The site addressed here, on a bacterial short-chain dehydrogenase, mixes aromatic and aliphatic side chains with acidic ones, and much of it lies in loops. A binder has to cover the nonpolar surface without stranding nearby carboxylates and backbone groups, which give up water when buried and need other partners. All structures and binding effects described below are computational predictions, and none rests on an experimental measurement.

The target sequence is: MNKDQPNHERSGGSAASAQPLAGKVAVVAGSTRGAGRAIAVMLGAAGATVYCTGRSIRGQQSDLKRPETIEETAEQVSERGGIGIPVQCDHTDEEQVQALFERVKAEQNGQLDILVNDIWGGEHLTHWNIPFWEQFLSDGLLMQKRAVHAHMITSYYGVPLMVERGSGLVIEMTDGSTYNYRGNLYYSLAKISAIHLAEAMAAELRPYGVTAVAVTPGFLRSEQMLDYFGVKEENWRDAVAKEAHFIESETPYFVAQAVAALAADPKVAEKSGQALTSWDLSVEYGIRDIDGRHPHWGQYAKKKRLPLN

The starting design, a 69-residue minibinder, is: SSLEYFLSLIMTEAEKRANRKAFRIAKKFVDGYRAGDADIAEFEKAMATLDPDQLAYALKVLIPQLDLN

Co-folded model of the target and the binder:
Amino acid sequence: MNKDQPNHERSGGSAASAQPLAGKVAVVAGSTRGAGRAIAVMLGAAGATVYCTGRSIRGQQSDLKRPETIEETAEQVSERGGIGIPVQCDHTDEEQVQALFERVKAEQNGQLDILVNDIWGGEHLTHWNIPFWEQFLSDGLLMQKRAVHAHMITSYYGVPLMVERGSGLVIEMTDGSTYNYRGNLYYSLAKISAIHLAEAMAAELRPYGVTAVAVTPGFLRSEQMLDYFGVKEENWRDAVAKEAHFIESETPYFVAQAVAALAADPKVAEKSGQALTSWDLSVEYGIRDIDGRHPHWGQYAKKKRLPLN
Amino acid sequence: SSLEYFLSLIMTEAEKRANRKAFRIAKKFVDGYRAGDADIAEFEKAMATLDPDQLAYALKVLIPQLDLN
């Protein structure tokens, strides 16, 4: 029997032929669309098994009345070479979140390598240019439930799988990398909470070999953003005539590639506790957006004297 | 940055005032509805003072609060 020799030779390959996350297990919490969908897809393209969670499934009207579903996300993960597993989950419901991670534990023999917290759900709750005491308080409080409590509940039930095995990566998706006011009291608290969750979890998880970071995109061309401007990704530049700063926007796949690169980085623990940006990570990891561009919102905002959150 | 925050930075002061007017009208009705004392006639009169863009914004604010679907 001459088949038992390990094969240590490598021919080298391009990024397209490499699967640096083969055999890894990921949960992307809030993967229906936008950054969460793209992150799930790019982790799958790197070879991961990806649990794609969210509330929106086929045959049910979403709260936002959008057509995207977690099944579509899971199919796209599988099309890219990963294994996509759609799981309907309300991350504000601790019984549903507990059941999610019991399922991951059972199906993956206790293995969880990557947890991405991207639950948001605040689109209809965020009222810009309205003083905080004139808004609906219930919207502001529900925003904290959907975007802060959901992250805490998810990590509470997911992180023990990583602690038990002495390894893992937790990523808090946010908007901005500072504690600066983001123009709405409730929105700002929700987004900066993700930054602090990463810092706090990093401190508690360090003895257990688990890394936690926050990650922000730049100016994101989400499905909702494209719809707002009446454009598609193939003609997104047409929106620049309406808004000049859109020229420095990025697709969800730009930040998603940065997340996949973090997940594949053997030195990722050195970043634990930090708030990281898609544009700085893109320089470090050599990432181009899907249209070949190198958007750098940090440099652009500084040059244009725009607020950098 | 979120879509809505960025767009809030580029709005004119006149647009901000118009949206705030529409918001106040929608909020007054929602608050009354939740308290069981909404004044429908007052609400209809107030909505009639809005231009089409303000009306669309007021409805965008109102509908999720009442779950009319």

Residues numbered above 100 belong to the target, and all lower numbers cited belong to the binder. In the starting model, binder helix 1 lies against a surface that includes target Trp128, Phe219, Met225 and Pro307. Helix 2 runs along the target stretch from His127 to Ser138, and helix 4 joins it at Phe136. Each variant is built on the working design, the best found up to that point, and compared with it.

The S2D/L9M/Q65H variant is assessed against the starting design, and its predicted binding is about equivalent. Near the binder's N-terminus, Asp2 rests on target Tyr187, which Ser2 only grazes. Met9 in helix 1 keeps the contact of leucine with Pro307, and His65 in helix 4 preserves both the packing on Phe136 and the hydrogen bond to Asp139. The latter two replacements thus reproduce the existing interactions. The salt bridge from binder Arg20 to target Glu134 disappears with no evident net cost. The changes are not kept.

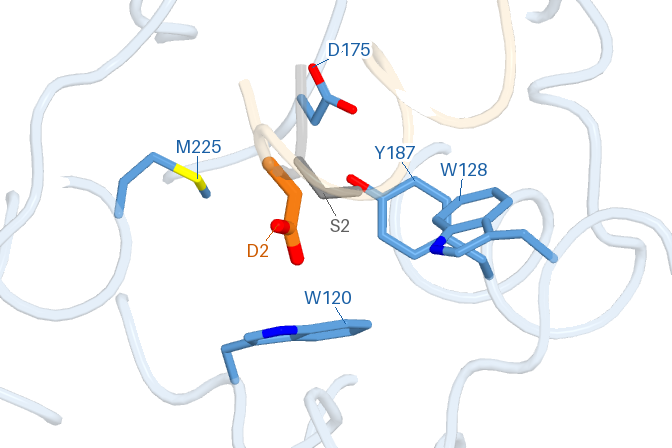
The S2D change near target Trp128, Asp175 and Tyr187, with the old side chain in gray, the new one in orange and target residues in blue. Only one of the repeated predictions is pictured each time, with dashes for its possible hydrogen bonds; a bond that most other predictions lack is treated as absent in the text.

With R20V/K27L, predicted binding weakens sharply. In helix 2, Arg20 lies across target Ile130 and Pro131 and pairs with Glu134, whereas Val20 reaches only Ile130. Lys27 contacts Glu134, Gln135 and Phe136, and leucine retains only Phe136. Since the preceding variant tolerates loss of the Arg20 salt bridge, the likelier explanation is the combined loss of packing and of positive charge near Glu134.

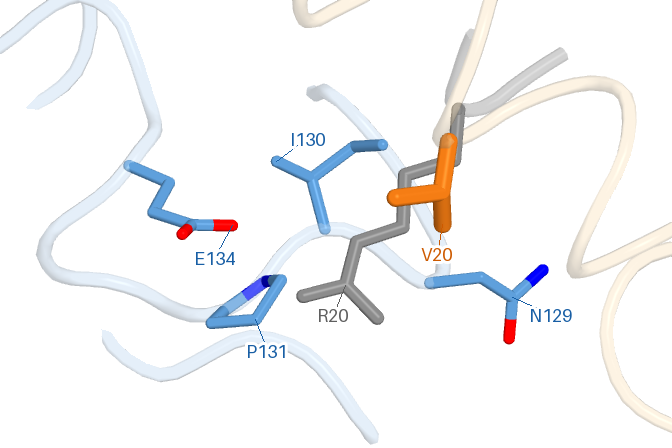
The R20V change beside target Asn129, Ile130, Pro131 and Glu134.

In the F23V/R24H/K27Y variant, the modelled association with the target is far weaker than in the working design, and no reliable bound arrangement emerges. The new contacts therefore cannot be described. Among the helix 2 residues replaced, Phe23 covers target His127, Ile130, Gln135 and Phe136, Arg24 forms a salt bridge with Glu134, and Lys27 lies along the same segment. Shrinking the aromatic side chain while removing the charges plausibly undermines this whole face, although the individual effects cannot be separated.

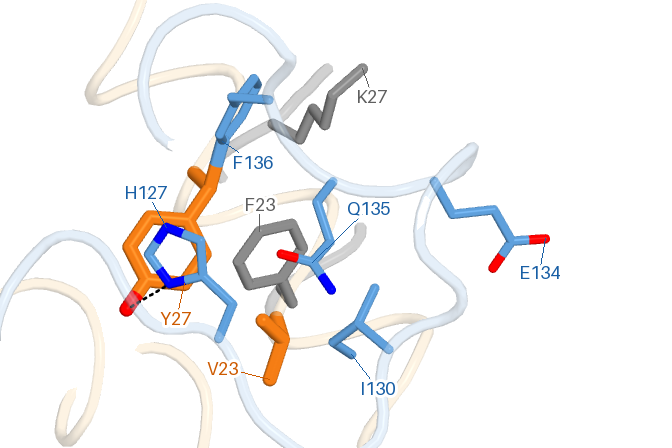
The K27Y and F23V changes with target His127, Ile130, Glu134, Gln135 and Phe136.

The predicted outcome of F6I/K27V/Q65L for engagement of the target is a large loss, again without a dependable model of the complex. In the working design, Phe6 of helix 1 sits against target Phe219, Glu243 and His245, while Lys27 and Gln65 both touch Phe136. Leucine cannot replace the hydrogen bond from Gln65 to Asp139, and the β-branched isoleucine and valine are less suited to helices than the residues they replace. Any of these effects could contribute. The starting design remains the working design.

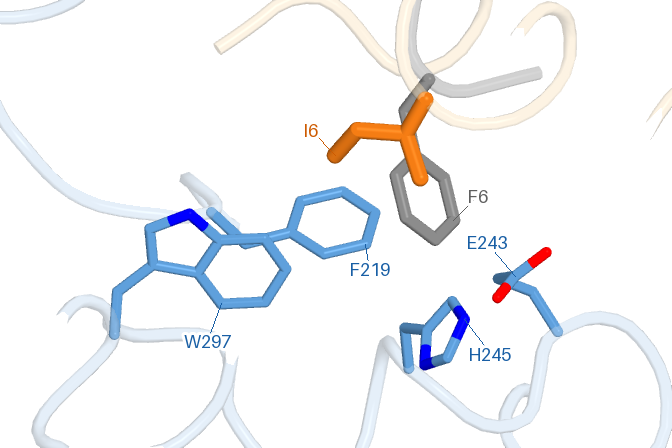
The F6I change among target Phe219, Glu243, His245 and Trp297.

For S1M/Y5R, computed binding is stronger than that of the working design. Ser1 has no persistent contact, whereas Met1 lies on target Trp297 and forms a backbone-to-backbone hydrogen bond with Gly218. In helix 1, Tyr5 contacts Trp128, Arg182 and Gly183. Arg5 keeps Trp128 and Arg182, extends to Tyr187, forms a salt bridge with Asp175 and hydrogen-bonds to Asn309. Arginine appears well matched here because its long stem can lie against aromatic rings while its guanidinium group meets a carboxylate. Both changes add interactions, so neither can be credited alone, and both are carried forward.

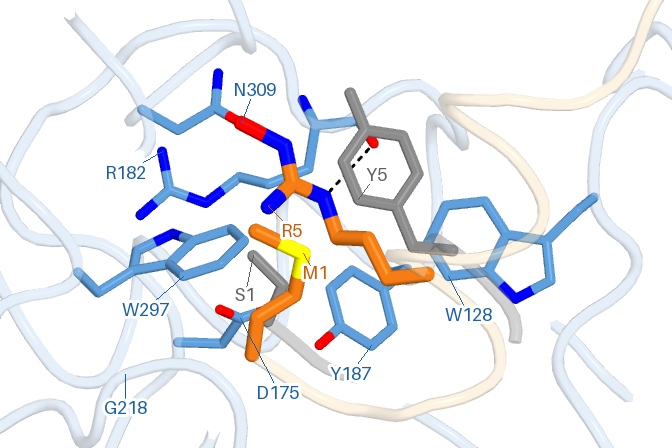
The Y5R and S1M changes with target Trp128, Asp175, Arg182, Tyr187, Gly218, Trp297 and Asn309.

The F6L/L9F/I10L variant is compared with this new working design, and its predicted binding is better. All of these changes lie in helix 1. Leu6 keeps the contacts of phenylalanine with target Phe219, Glu243 and His245, so a ring seems unnecessary there. Phe9 spreads over Leu306, Pro307 and Leu308, where leucine meets only Pro307, and Leu10 stays peripheral. Binder Met1 gains a backbone hydrogen bond with Leu220 and Ser8 gains one with Asn129, while the packing of Arg5 on Asn309 and of Leu7 on Tyr228 is lost. Wider nonpolar coverage and a small reseating of the helix may together explain the gain. This variant becomes the working design.

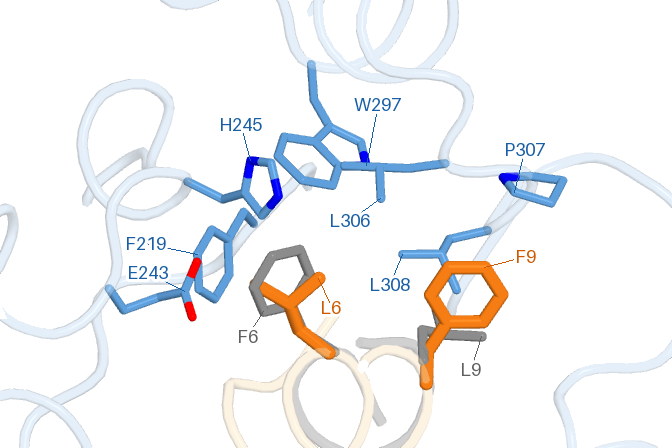
The F6L and L9F changes with target Phe219, Glu243, His245, Trp297 and Leu306 to Leu308.

With S8A/P64Y, predicted binding holds roughly steady. Ala8 in helix 1 still touches target Trp128 and keeps the hydrogen bond to Asn129, which involves the backbone and evidently does not need the serine hydroxyl. In helix 4, Tyr64 reaches His124 and Leu125, where proline has no lasting contact, but the added surface brings no clear net benefit. Neither change is adopted.

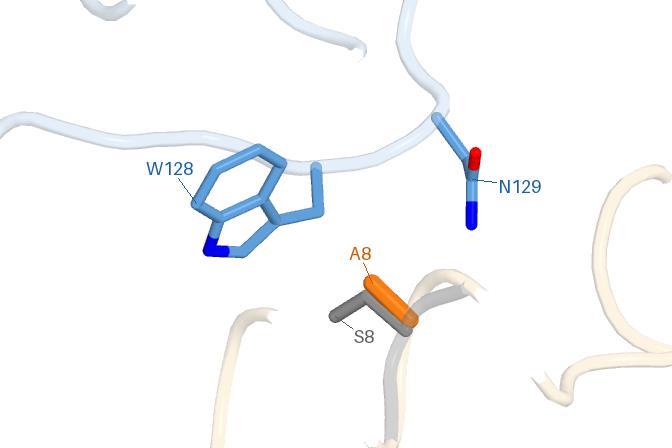
The S8A change beside target Trp128 and Asn129.

In the L6H/K27N/R34L variant, the computed interaction is much weaker than in the working design, and the binder cannot be placed with confidence. Histidine puts a polar ring where Leu6 meets target Phe219, and asparagine is shorter than Lys27 and lacks its charge. Arg34, in helix 2, only brushes Phe136 and Ser138 beforehand. Every variant so far that replaces Lys27 fares badly, which suggests a role for it, although other changes always accompany the replacement.

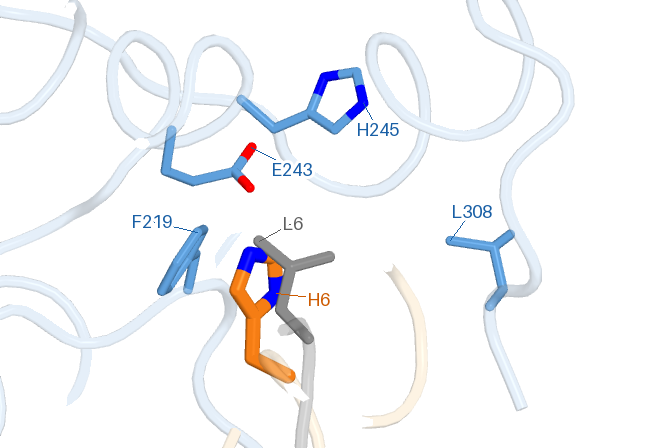
The L6H change among target Phe219, Glu243, His245 and Leu308.

The predicted result of F23I/Q65F is a large loss of engagement. Ile23 retains target His127 and Ile130 but no longer reaches Gln135 or Phe136. Phe65 still lies on Phe136 but cannot hydrogen-bond to Asp139. A new contact between binder Met11 and target Asn129 does not compensate. The design probably suffers from reduced coverage of this loop, from the loss of a polar partner for the carboxylate, or from both.

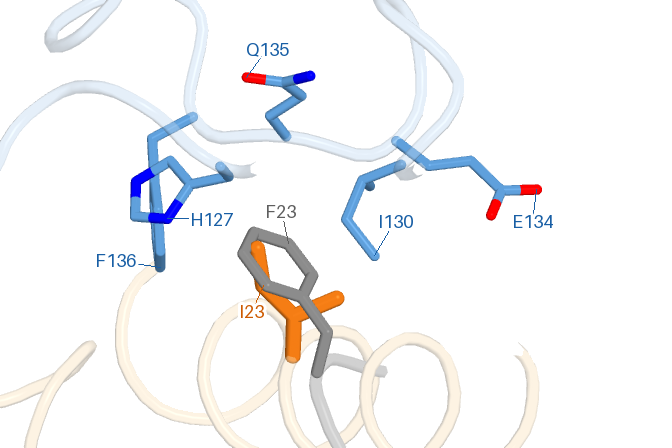
The F23I change with target His127, Ile130, Glu134, Gln135 and Phe136.

For M1Q/F23L, modelled binding is far weaker than that of the working design. Met1 at this stage packs against target Phe219, Trp297 and Leu308 and makes backbone hydrogen bonds with Gly218 and Leu220. Gln1 gives these up for a backbone hydrogen bond to Asp175, suggesting that the nonpolar side chain helps hold the terminus in place. Leu23, like isoleucine, loses Gln135 and Phe136. New contacts from binder Leu6, Met11 and Val61 do not make up the difference.

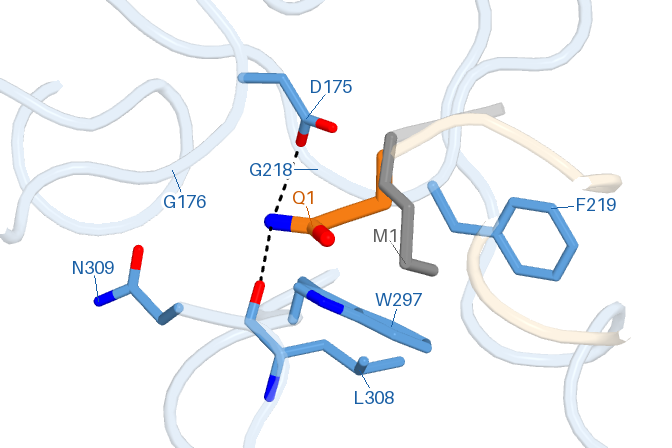
The M1Q change near target Asp175, Gly218, Phe219, Trp297 and Leu308.

The S8A/P64Y/Q65H variant is judged about equivalent to the working design in predicted binding. Ala8 and Tyr64 behave as before, and His65 contacts target Phe136 and Asp139 while keeping the hydrogen bond to the latter. Because S8A/P64Y is itself neutral, the comparison indicates that histidine is an adequate substitute for Gln65, presumably because both can donate a hydrogen bond. The working design is unchanged.

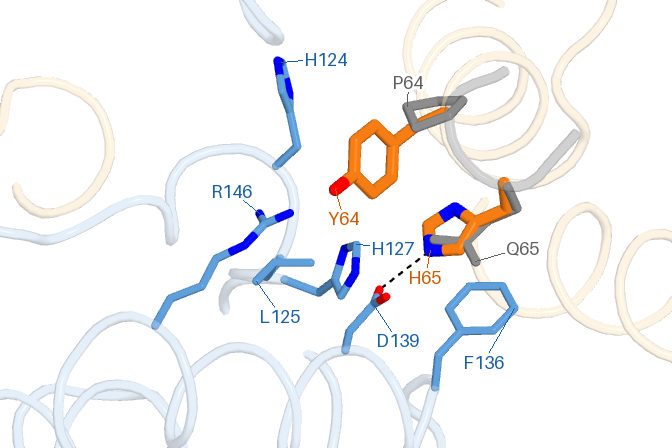
The Q65H and P64Y changes with target His124, Leu125, His127, Phe136 and Asp139.

With L7I/V61Y, predicted binding weakens. Position 7 in helix 1 is marginal with either side chain, keeping a slight contact with target Tyr228 and losing one with Glu243. In helix 4, Val61 rests on Phe136, whereas Tyr61 lies against His127 instead. The larger residue may fit poorly beside Phe136, leaving that ring less well enclosed.

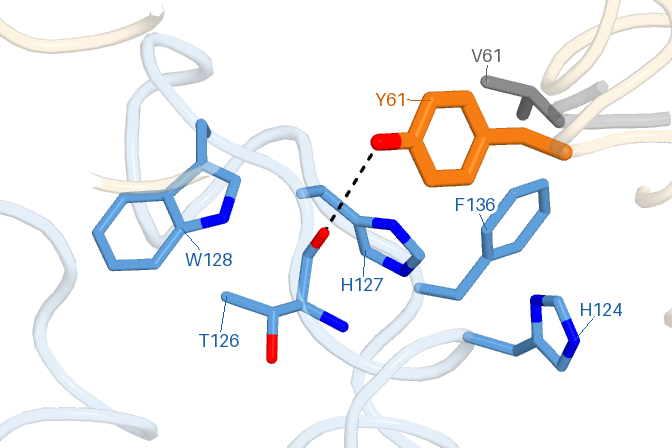
The V61Y change near target His124, His127, Trp128 and Phe136.

In the S2H/R20N/V30A variant, the modelled bond with the target is weaker than in the working design. His2 picks up target Trp120, and Ala30 in helix 2 still touches Phe136. Asn20, however, only skims Asn129 and Ile130, giving up the packing and salt bridge of arginine. Hydrogen bonds from binder Met1 to Leu220 and from Arg5 to the Arg182 backbone also vanish. As with valine, a short residue at position 20 seems unable to span the loop, though it need not account for the whole decline.

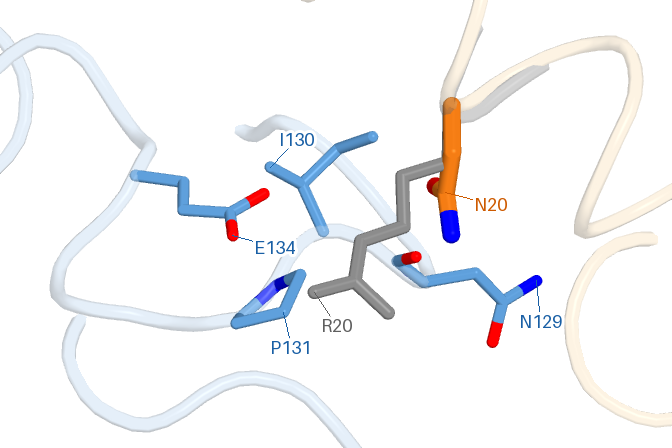
The R20N change beside target Asn129, Ile130, Pro131 and Glu134.

The computed effect of R5S/R34L on engagement is a loss. Ser5 keeps target Trp128 and a hydrogen bond to the Arg182 backbone, but forfeits the Asp175 salt bridge, the packing on Tyr187 and the hydrogen bond to the Leu308 backbone. Binder Glu4 gains a hydrogen bond to Trp128, while Met1 loses its hold on Phe219 and Leu220, and Leu6 leaves Glu243. Leu34 gives up only faint contacts, so position 5 is the more probable cause.

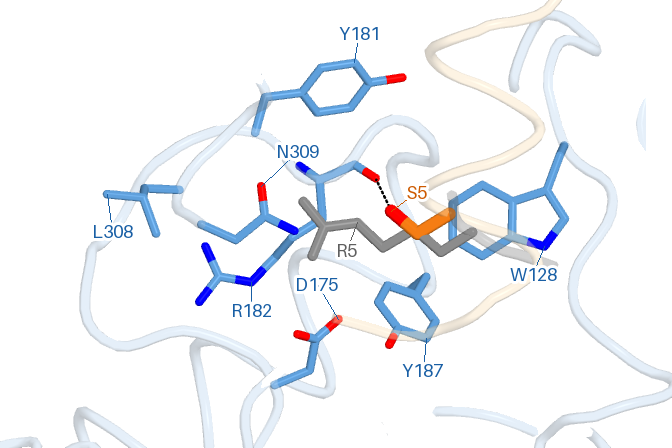
The R5S change with target Trp128, Asp175, Arg182, Tyr187 and Leu308.

For R5K/L10F/N19Y, predicted binding falls far below that of the working design. Lys5 preserves the salt bridge with target Asp175 but lacks the hydrogen bonds that arginine makes to the backbone of Arg182 and Leu308. Phe10 settles against Glu243 and His245, and Tyr19 in helix 2 finds no stable partner. Binder Ser2 and Leu7 gain contacts, but Met1 loses Phe219 and Leu220, and Leu3 loses Phe229. Charge alone may not suffice at position 5. The decline exceeds that seen with serine, however, so the aromatic changes may contribute, and the contacts do not fully explain its size.

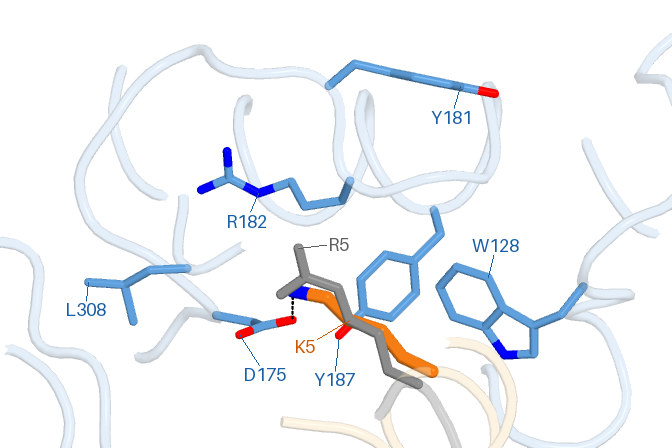
The R5K change with target Trp128, Asp175, Arg182, Tyr187 and Leu308.

The S8P/Q65E variant is judged worse than the working design in predicted binding. Proline has no amide hydrogen and tends to distort helices, and Pro8 loses both target Trp128 and the hydrogen bond to Asn129. Nearby, Arg5 loses its hydrogen bond to Arg182 and Leu6 its contact with Glu243. Glu65 stays on Phe136 but sets a negative charge beside Asp139 in place of a hydrogen bond. Either change could reasonably be unfavorable, and neither is kept.

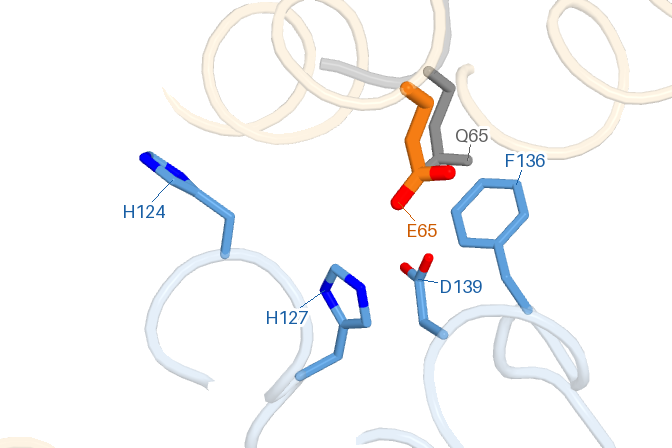
The Q65E change with target His124, His127, Phe136 and Asp139.

The best design overall carries S1M/Y5R/F6L/L9F/I10L. It is predicted to bind far better than the starting design, and its interface is modelled with confidence.

Its sequence is: MSLERLLSFLMTEAEKRANRKAFRIAKKFVDGYRAGDADIAEFEKAMATLDPDQLAYALKVLIPQLDLN

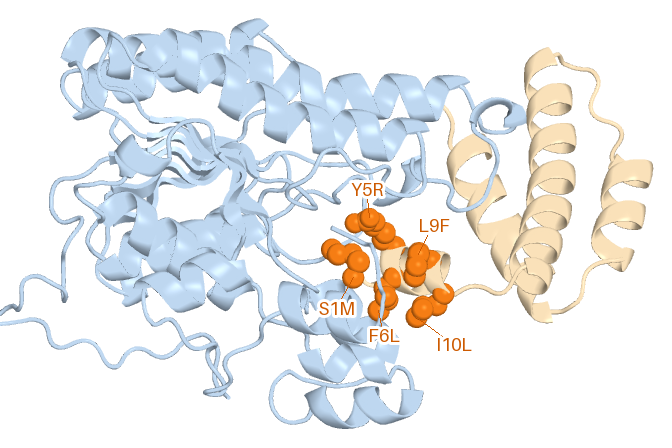
The final complex, with the target in pale blue, the binder in pale orange and the side chains that differ from the start as orange spheres.

The predictions favor a binder that engages both parts of this site, with the caveat that each position was varied only alongside others. At the N-terminal end, they favor methionine at position 1 against target Phe219 and Trp297, with its backbone paired to Gly218 and Leu220. Arginine at position 5 combines aromatic packing, a salt bridge to Asp175 and hydrogen bonds to the target backbone. Leu3 and Leu6 supply nonpolar contacts around Phe219, Phe9 covers Leu306 to Leu308, and either serine or alanine suits position 8.

On the other part of the site, the models favor phenylalanine at position 23, long basic side chains at 20, 24 and 27 around target Glu134, compact nonpolar residues at 30 and 61 against Phe136, and glutamine or histidine at 65 for Asp139. They argue against shortening the basic residues, replacing Phe23 with an aliphatic residue, putting polar side chains at 1 or 6, placing proline at 8, and facing Asp139 with an acidic or purely nonpolar group. Extra aromatic bulk at the margins of the interface brings no predicted gain.